Q: The target is the nucleoside diphosphate kinase regulator from an unclassified Brevundimonas.

Target sequence: MSPRPKIYIGAADHDRLSRLVGDMPGAGVAGLLQQELDRAVVEPEGRPARGAPLYRWLHYVDGRSETPRRIQIVMPQDADIDAGKVSILSHVGAGLIGLAEGRTIAWTDPSGAERRLTLVRIEEPEDG

Starting nanobody: EVQLVESGGGLVQAGGSLRLSCVASGITISGRLLAWYRQPPGNERDWVATILQEIITYADSVKGRFTVSRDNAKNTLYLQMNSLEPEDTATYYCWDNRNQIWGQGTLVTVSS

Computed backbone of the complex, before any changes:
């Protein structure tokens, strides 16, 4: 059984993501995101992020890969693949949200294949 | 068979240094995503550091004190621990992302 580590999501992000998926069917990527939001540890605003937040540059690997990717998780209207901005409504976005550095999240997709993401680094916030 | 074997743990006074080794067999460590974790007595495993190619990331609690390196000729991952503090007391584990394999751990005890 693949591990599901604790995830940590700030209250503002949790609130807007819950609204985003509130009317969506409980399958596919939306279902994954709903499950993650339901189990997330919701943290008060103003604390340093323990898990990957929206709009922060992240480094991760997919599956058994050792090739790191650098992305931001963004709301769907801000998605821009060429700029590294990945929608929260993607397997990468939904899988990484709230995940802490060094942790792996895994799930079985509808085809029965195991999907895995490992978060390598959450970059420091930009000052401007 | 893929195995990771940690060694180098022991008793050390606060302010001291220790170097842990993780010897791999059945895999080649070069370029691989590997990590160090530690488990303080009675607590969950905490992430310590990750190495992937040129990317090395440390937990805030160990930055500036701990250094990860690898020796490809010996197929060994190292954790150099300097300025040790009592809160560093834990069993230290290495971890291989590709196979999701843990070592058996090596105990580090830091006395004041």
């Amino acid at each position: 059984m693949s591990p599901r580590p604790k995830i940590y999501i700030g209250a503002a992000d949790h609130d807007r993501l819950s609204r985003l998926v509130g009317d969506m069917p409980g399958a596919g990527v939306a279902g994954l995101l709903q499950q993650e939001l339901d189990r997330a540890v919701v943290e008060p605003e103003g604390r340093p992020a323990r898990g990957a937040p929206l709009y922060r540059w992240l480094h991760y690997v997919d599956g058994r890969s050792e090739t790191p990717r650098r992305i931001q998780i963004v709301m769907p209207q801000d998605a821009d693949i060429d700029a590294g901005k990945v929608s929260i409504l993607s397997h990468v976005g939904a899988g990484l949200i709230g995940l802490a550095e060094g942790r792996t999240i895994a799930w079985t997709d509808p085809s029965g294949a195991e999907r895995r993401l490992t978060l390598v680094r959450i970059e420091e916030p930009e000052d401007g | 068979e893929v195995q990771l074997v940690e060694s180098g743990g022991g008793l050390v006074q606060a302010g001291g240094s220790l170097r842990l080794s993780c010897v791999a067999s059945g895999i080649t460590i070069s370029g691989r995503l590997l990590a160090w974790y530690r488990q303080p007595p009675g607590n969950e495993r905490d992430w310590v550091a990750t190495i992937l190619q040129e990317i090395i990331t440390y937990a805030d609690s160990v930055k500036g004190r701990f250094t990860v390196s690898r020796d490809n000729a010996k197929n060994t991952l190292y954790l150099q621990m300097n300025s040790l503090e009592p809160e560093d007391t834990a069993t230290y584990y290495c971890w291989d992302n590709r196979n999701q394999i843990w070592g058996q751990g090596t105990l580090v005890t830091v006395s004041s």

A: All structures and binding effects here are computed estimates that only experiments could confirm.

Q: Numbering each chain sequentially, what does Asn97Asp + Arg98Glu do in the binder's CDR3?

A: It is predicted to destabilize the complex severely. Originally, Asn97 hydrogen-bonds to target Arg116, while Arg98 forms a backbone hydrogen bond to target Arg64 and a salt bridge with Glu66. The variant has no reliable placement, perhaps because Glu98 repels Glu66. The starting design remains the current lead.

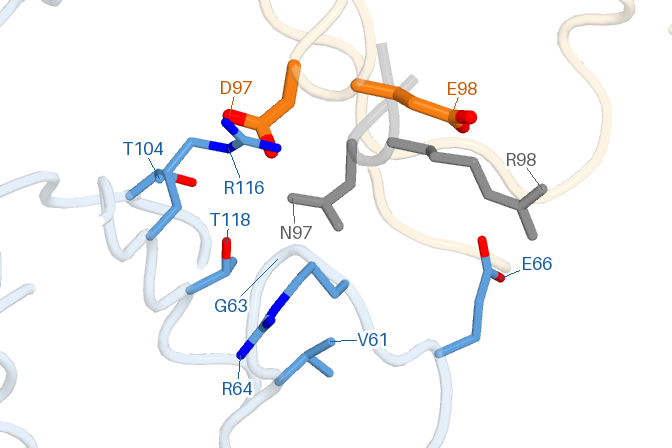
Asn97Asp + Arg98Glu, with old side chains gray, new ones orange, and target residues including Arg64, Glu66 and Arg116 blue. Throughout, dashed lines are the polar contacts of just the one model drawn; the description keeps to bonds found in a majority of the models.

Q: What about Asn97Phe + Arg98Tyr + Gln100Asn?

A: This scores above the start and becomes the current lead. Phe97 keeps the backbone hydrogen bond to target Arg116 and nestles among Val61, Asp62, Gly63, Thr104, Arg116, Leu117 and Thr118. Tyr98 gives up the salt bridge, lying against target Gly63, Ser65 and Glu66 with a backbone hydrogen bond to Arg116. Asn100 still touches Arg116 and adds a hydrogen bond to target Glu114.

Elsewhere, binder Trp95 gains contact with target Thr104, and binder Leu52 loses Glu66. Broader aromatic packing plausibly helps, though no change is isolated.

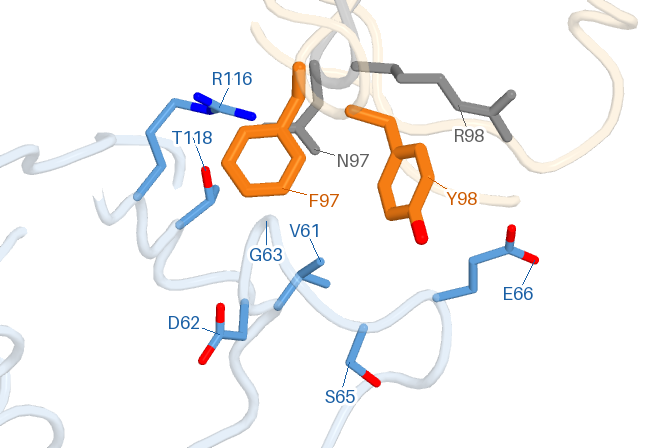
Asn97Phe + Arg98Tyr beside target Val61, Glu66 and Arg116.

Q: How does Leu33Trp + Phe97Tyr + Tyr98Glu fare?

A: The modelled interaction gets much weaker, with no dependable pose. In the current lead, CDR1's Leu33 touches target Val61 and Thr118, as Phe97 does. Enlarging both may crowd that patch, while Glu98 may repel target Glu66.

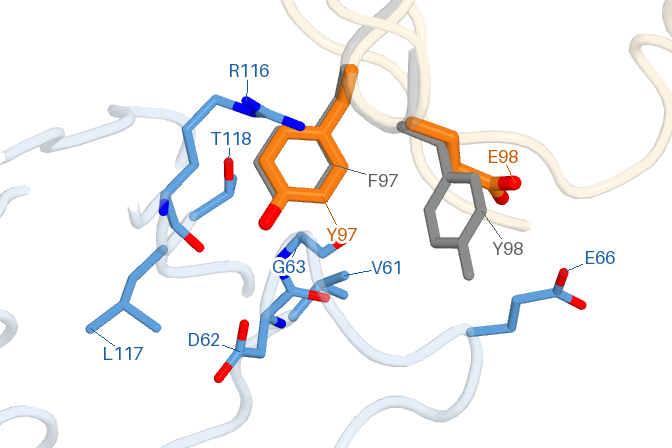
Phe97Tyr + Tyr98Glu overlaid on the earlier pose, with target Val61, Glu66 and Thr118.

Q: And Thr57Asp + Tyr98Arg?

A: It scores far below the current lead, and its placement is uncertain. CDR2's Thr57 rests against target Glu101 and Gly102, so aspartate could meet a like charge. Arg98 restores the starting residue but removes the ring lying along target Gly63, Ser65 and Glu66.

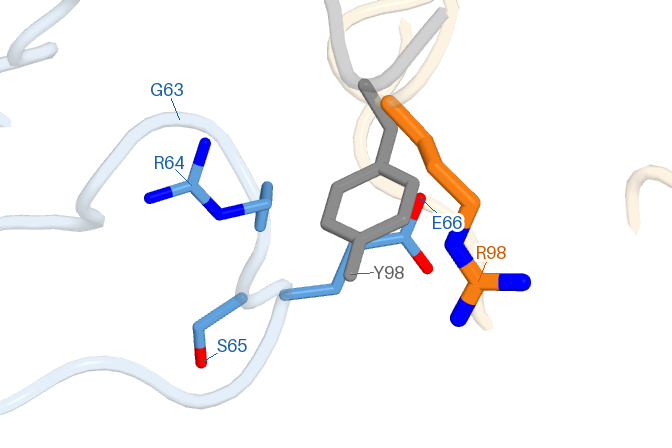
Tyr98Arg near target Gly63, Ser65 and Glu66.

Q: What happens with Leu52Ser + Phe97Tyr + Tyr98Ile?

A: This is expected to be a much weaker binder. Its new contacts are unclear, but serine probably sacrifices the hydrophobic contact between CDR2's Leu52 and target Val120, just as the packing at 97 and 98 is disturbed.

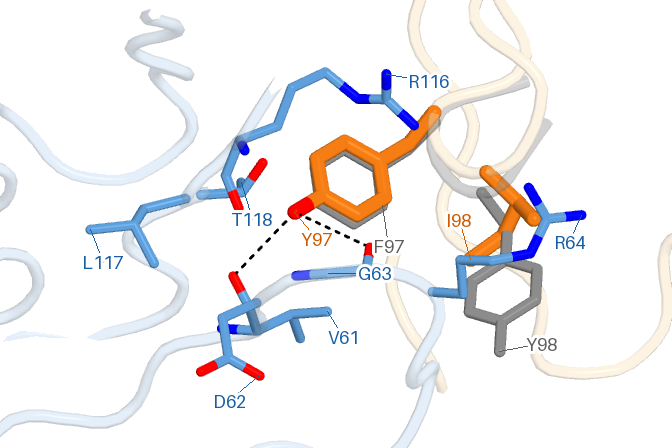
Phe97Tyr + Tyr98Ile with target Val61, Gly63 and Arg116.

Q: Where does Leu33Gly + Ile55Val + Phe97Tyr land?

A: Far below the current lead, without a settled pose. Glycine removes the side chain covering target Val61 and Thr118, and Tyr97 adds a hydroxyl where space may be tight. Binder Ile55 only grazes target Val120, so shortening it may matter less.

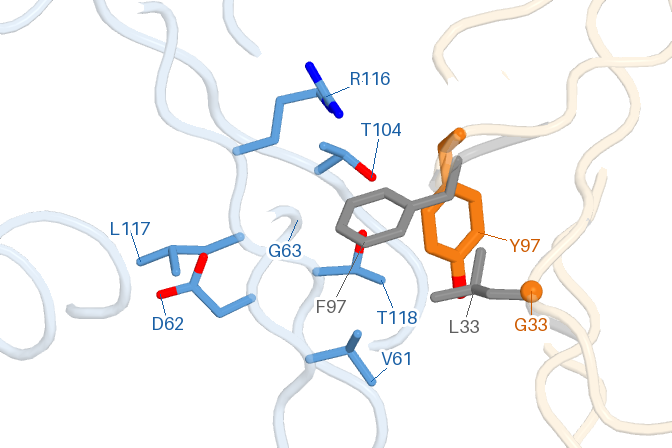
Phe97Tyr + Leu33Gly overlaid on the earlier pose, with target Val61, Thr104 and Thr118.

Q: What does Ser30Gly + Glu54Ser + Tyr58Arg do?

A: It is predicted to stabilize the complex and becomes the current lead. None of these CDR1 and CDR2 positions touches the target consistently, before or after. Binder Trp95 gains contact with target Arg116, but the contacts offer no direct explanation.

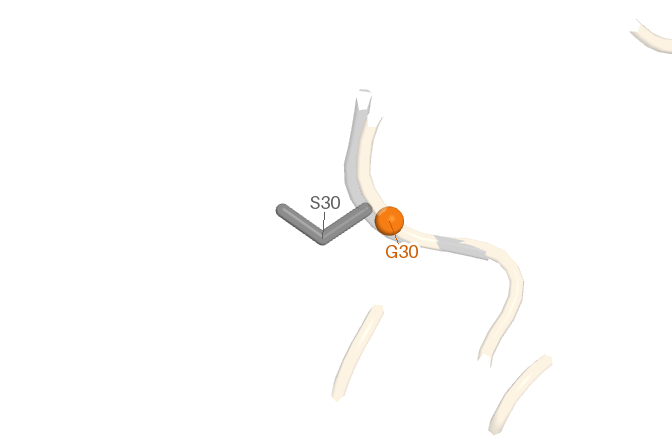
Ser30Gly, with no target residue close enough to draw.

Q: How about Thr50Asn + Thr57Lys + Phe97Thr?

A: The modelled interaction gets far weaker, leaving no trustworthy arrangement. In the current lead, Thr50 hydrogen-bonds to the backbone of target Gly102, which Thr57 also touches. Replacing them may spoil that close fit, and a small Thr97 probably cannot cover the surface phenylalanine does.

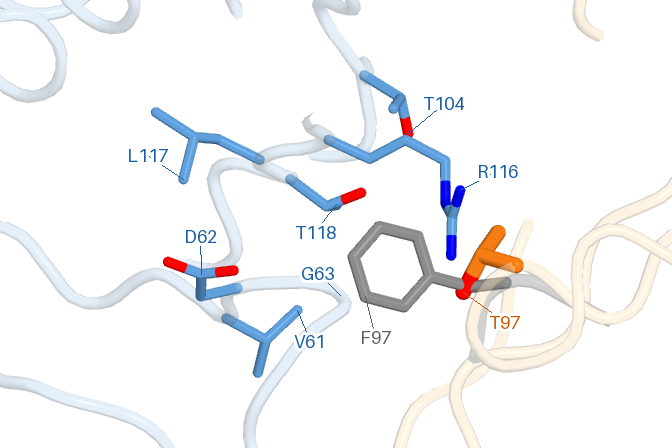
Phe97Thr overlaid on the earlier pose, with target Val61, Arg116 and Thr118.

Q: What comes of Leu52Phe + Gln53Glu?

A: This step scores far above the current lead and replaces it. Leu52 touches only target Val120, whereas Phe52 spans Val61, Pro68 and Val120, a nonpolar patch suited to a broad ring. Position 53 makes no lasting contact in either design, so Phe52 is the likelier contributor, although the two changes are not separated.

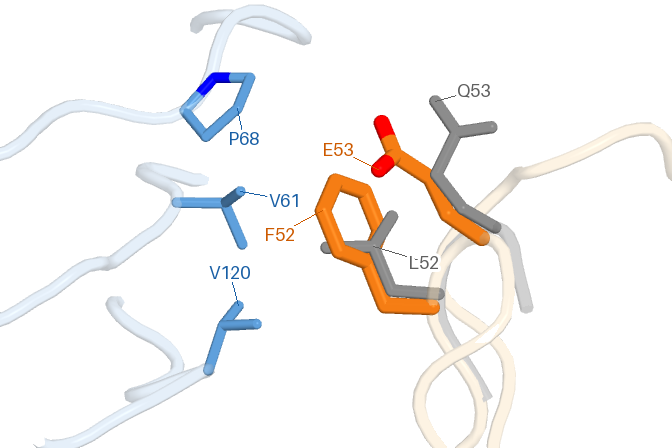
Leu52Phe + Gln53Glu with target Val61, Pro68 and Val120.

Q: And Trp95Glu + Tyr98Lys + Asn100Phe?

A: It is predicted to destabilize the complex greatly. Glu95 forms a salt bridge with target Arg116, replacing tryptophan's packing against Thr104 and Arg116. Lys98 keeps target Glu66 but loses Gly63 and the backbone hydrogen bond to Arg116. Phe100 touches target Glu114 and Arg116 without asparagine's hydrogen bond. The new charge pair apparently cannot repay these losses.

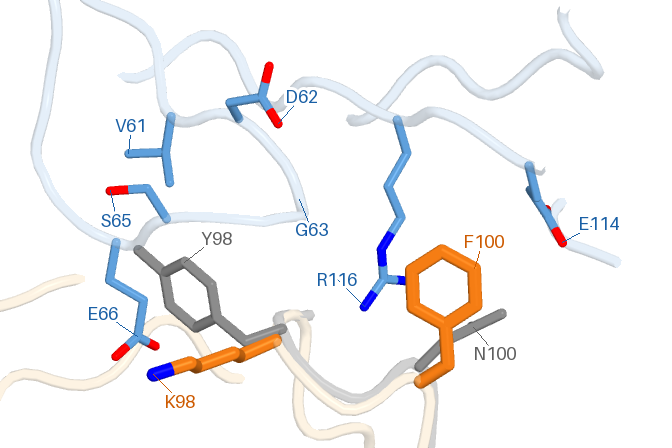
Tyr98Lys + Asn100Phe beside target Glu66, Glu114 and Arg116.

Q: How does Thr50Asn + Phe97Tyr + Asn100Tyr compare?

A: A much weaker binder is expected, and its pose is unresolved. The changes may disrupt the hydrogen bonds from Thr50 to target Gly102 and from Asn100 to target Glu114, besides altering the closely surrounded ring at 97.

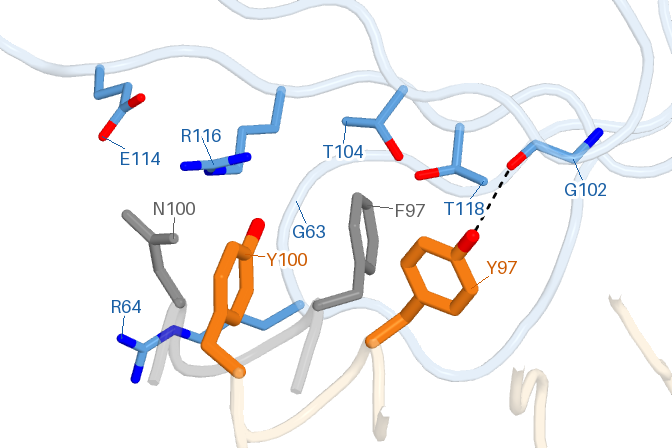
Phe97Tyr + Asn100Tyr near target Thr104, Glu114 and Arg116.

Q: What about Arg58Tyr + Tyr98Arg + Asn100Leu?

A: It scores far below the current lead and cannot be placed reliably. Arg58 has no steady contact to lose. The likelier costs are removing Tyr98's ring from target Gly63 and Glu66, and introducing leucine, whose side chain cannot hydrogen-bond to target Glu114.

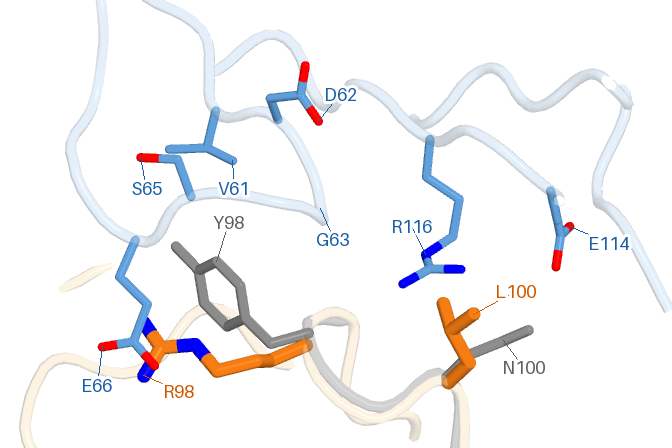
Tyr98Arg + Asn100Leu overlaid on the earlier pose, with target Gly63, Glu66 and Glu114.

Q: What follows from Gly31Asp + Leu33Ala + Phe97Asn?

A: The modelled interaction gets much weaker, with no clear binding geometry. Gly31 has no regular target partner, but Leu33 and Phe97 both cover target Val61 and Thr118. Shrinking them together probably strips away that shared packing.

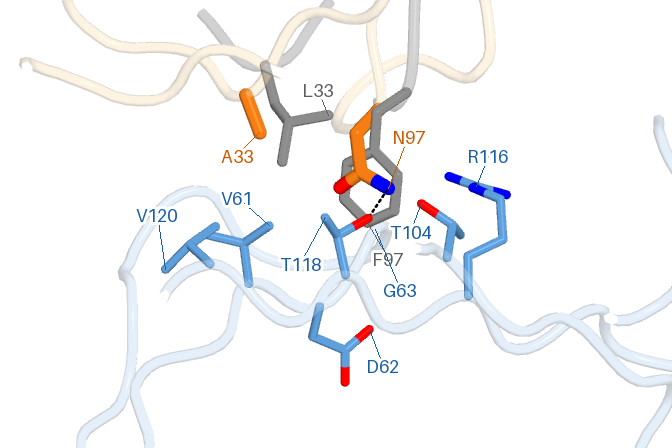
Phe97Asn + Leu33Ala with target Val61, Thr118 and Val120.

Q: And Phe97Tyr + Tyr98Ser + Asn100Gly?

A: This is predicted to destabilize the complex sharply, and no convincing pose emerges. Serine likely covers less of target Gly63 and Glu66, and glycine has no side chain to reach Glu114. Tyr97 again accompanies a large drop, but never appears alone.

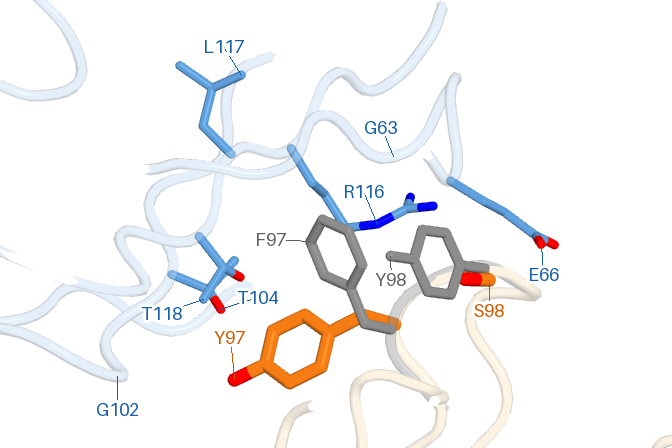
Phe97Tyr + Tyr98Ser overlaid on the earlier pose, with target Gly63, Glu66 and Arg116.

Q: How does Phe52Trp + Trp95Pro + Tyr98Arg turn out?

A: It is expected to be a far weaker binder, with its contacts undetermined. Trp52 may be too bulky for the patch around target Pro68. Proline removes the ring against target Thr104 and Arg116 and may distort CDR3's backbone, while Arg98 forfeits another ring.

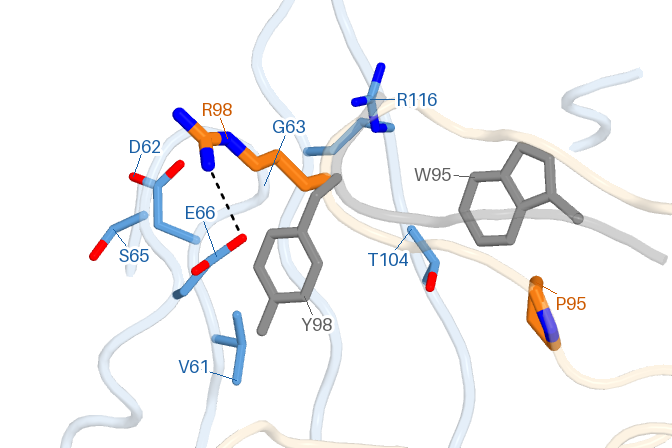
Tyr98Arg + Trp95Pro near target Glu66, Thr104 and Arg116.

Q: What does Phe97His + Tyr98Glu give?

A: It scores far below the current lead. His97 keeps the backbone hydrogen bond to target Arg116 and gains a hydrogen bond to Thr118, but its packing shrinks to Val61 and Thr118. Glu98 makes backbone hydrogen bonds to target Glu66 and Arg116, yet loses Gly63 and puts its negative charge beside Glu66. Lost packing and repulsion seem to outweigh the added bonds.

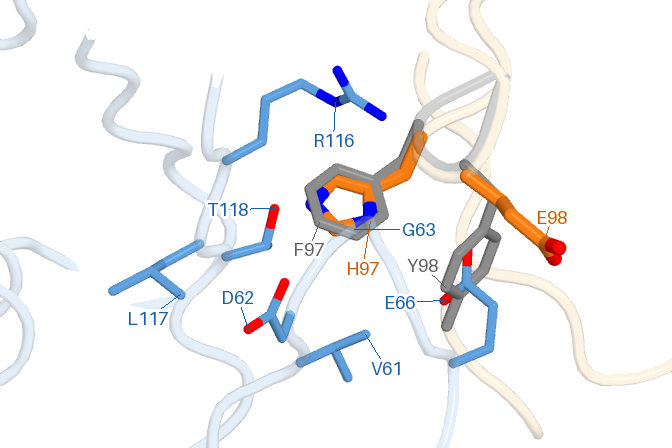
Phe97His + Tyr98Glu beside target Val61, Glu66 and Thr118.

Q: Which design is best overall?

A: The one carrying Ser30Gly + Leu52Phe + Gln53Glu + Glu54Ser + Tyr58Arg + Asn97Phe + Arg98Tyr + Gln100Asn. It is expected to be a much stronger binder than the start, with a confidently predicted interface.

Its sequence: EVQLVESGGGLVQAGGSLRLSCVASGITIGGRLLAWYRQPPGNERDWVATIFESIITRADSVKGRFTVSRDNAKNTLYLQMNSLEPEDTATYYCWDFYNNIWGQGTLVTVSS

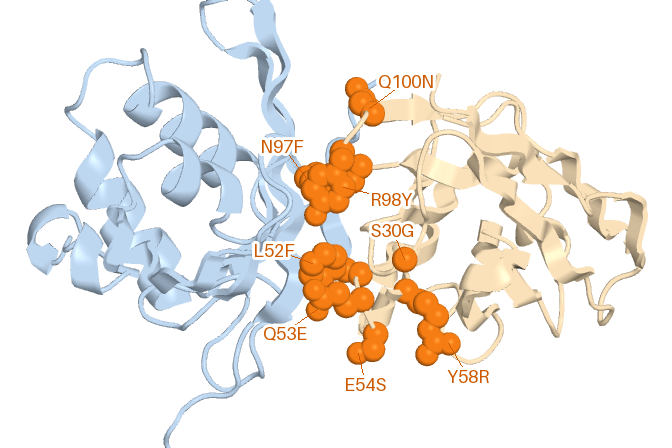
The whole final complex, with the target pale blue, the binder pale orange, and side chains that differ from the start as orange spheres.

Q: What does this target want from a binder?

A: The predictions favor broad hydrophobic and aromatic packing: Phe97 among target Val61, Thr104, Arg116 and Thr118; Phe52 across Val61, Pro68 and Val120; Leu33 on Val61 and Thr118; Trp95 on Thr104 and Arg116; and Tyr98 along Gly63 and Glu66.

Around these, they favor small polar residues, with Thr50 hydrogen-bonding to target Gly102, Asn100 to Glu114, and Thr57 resting beside Glu101. Binder Trp47 and Ile55 add packing, and binder Arg32 forms a salt bridge with target Glu66.

They disfavor acidic side chains facing target Glu66 or Glu101, resizing binder Leu33, removing the rings at 95 or 98, and replacing Phe97, even with tyrosine. Since every step combines changes, each single-position preference remains an inference.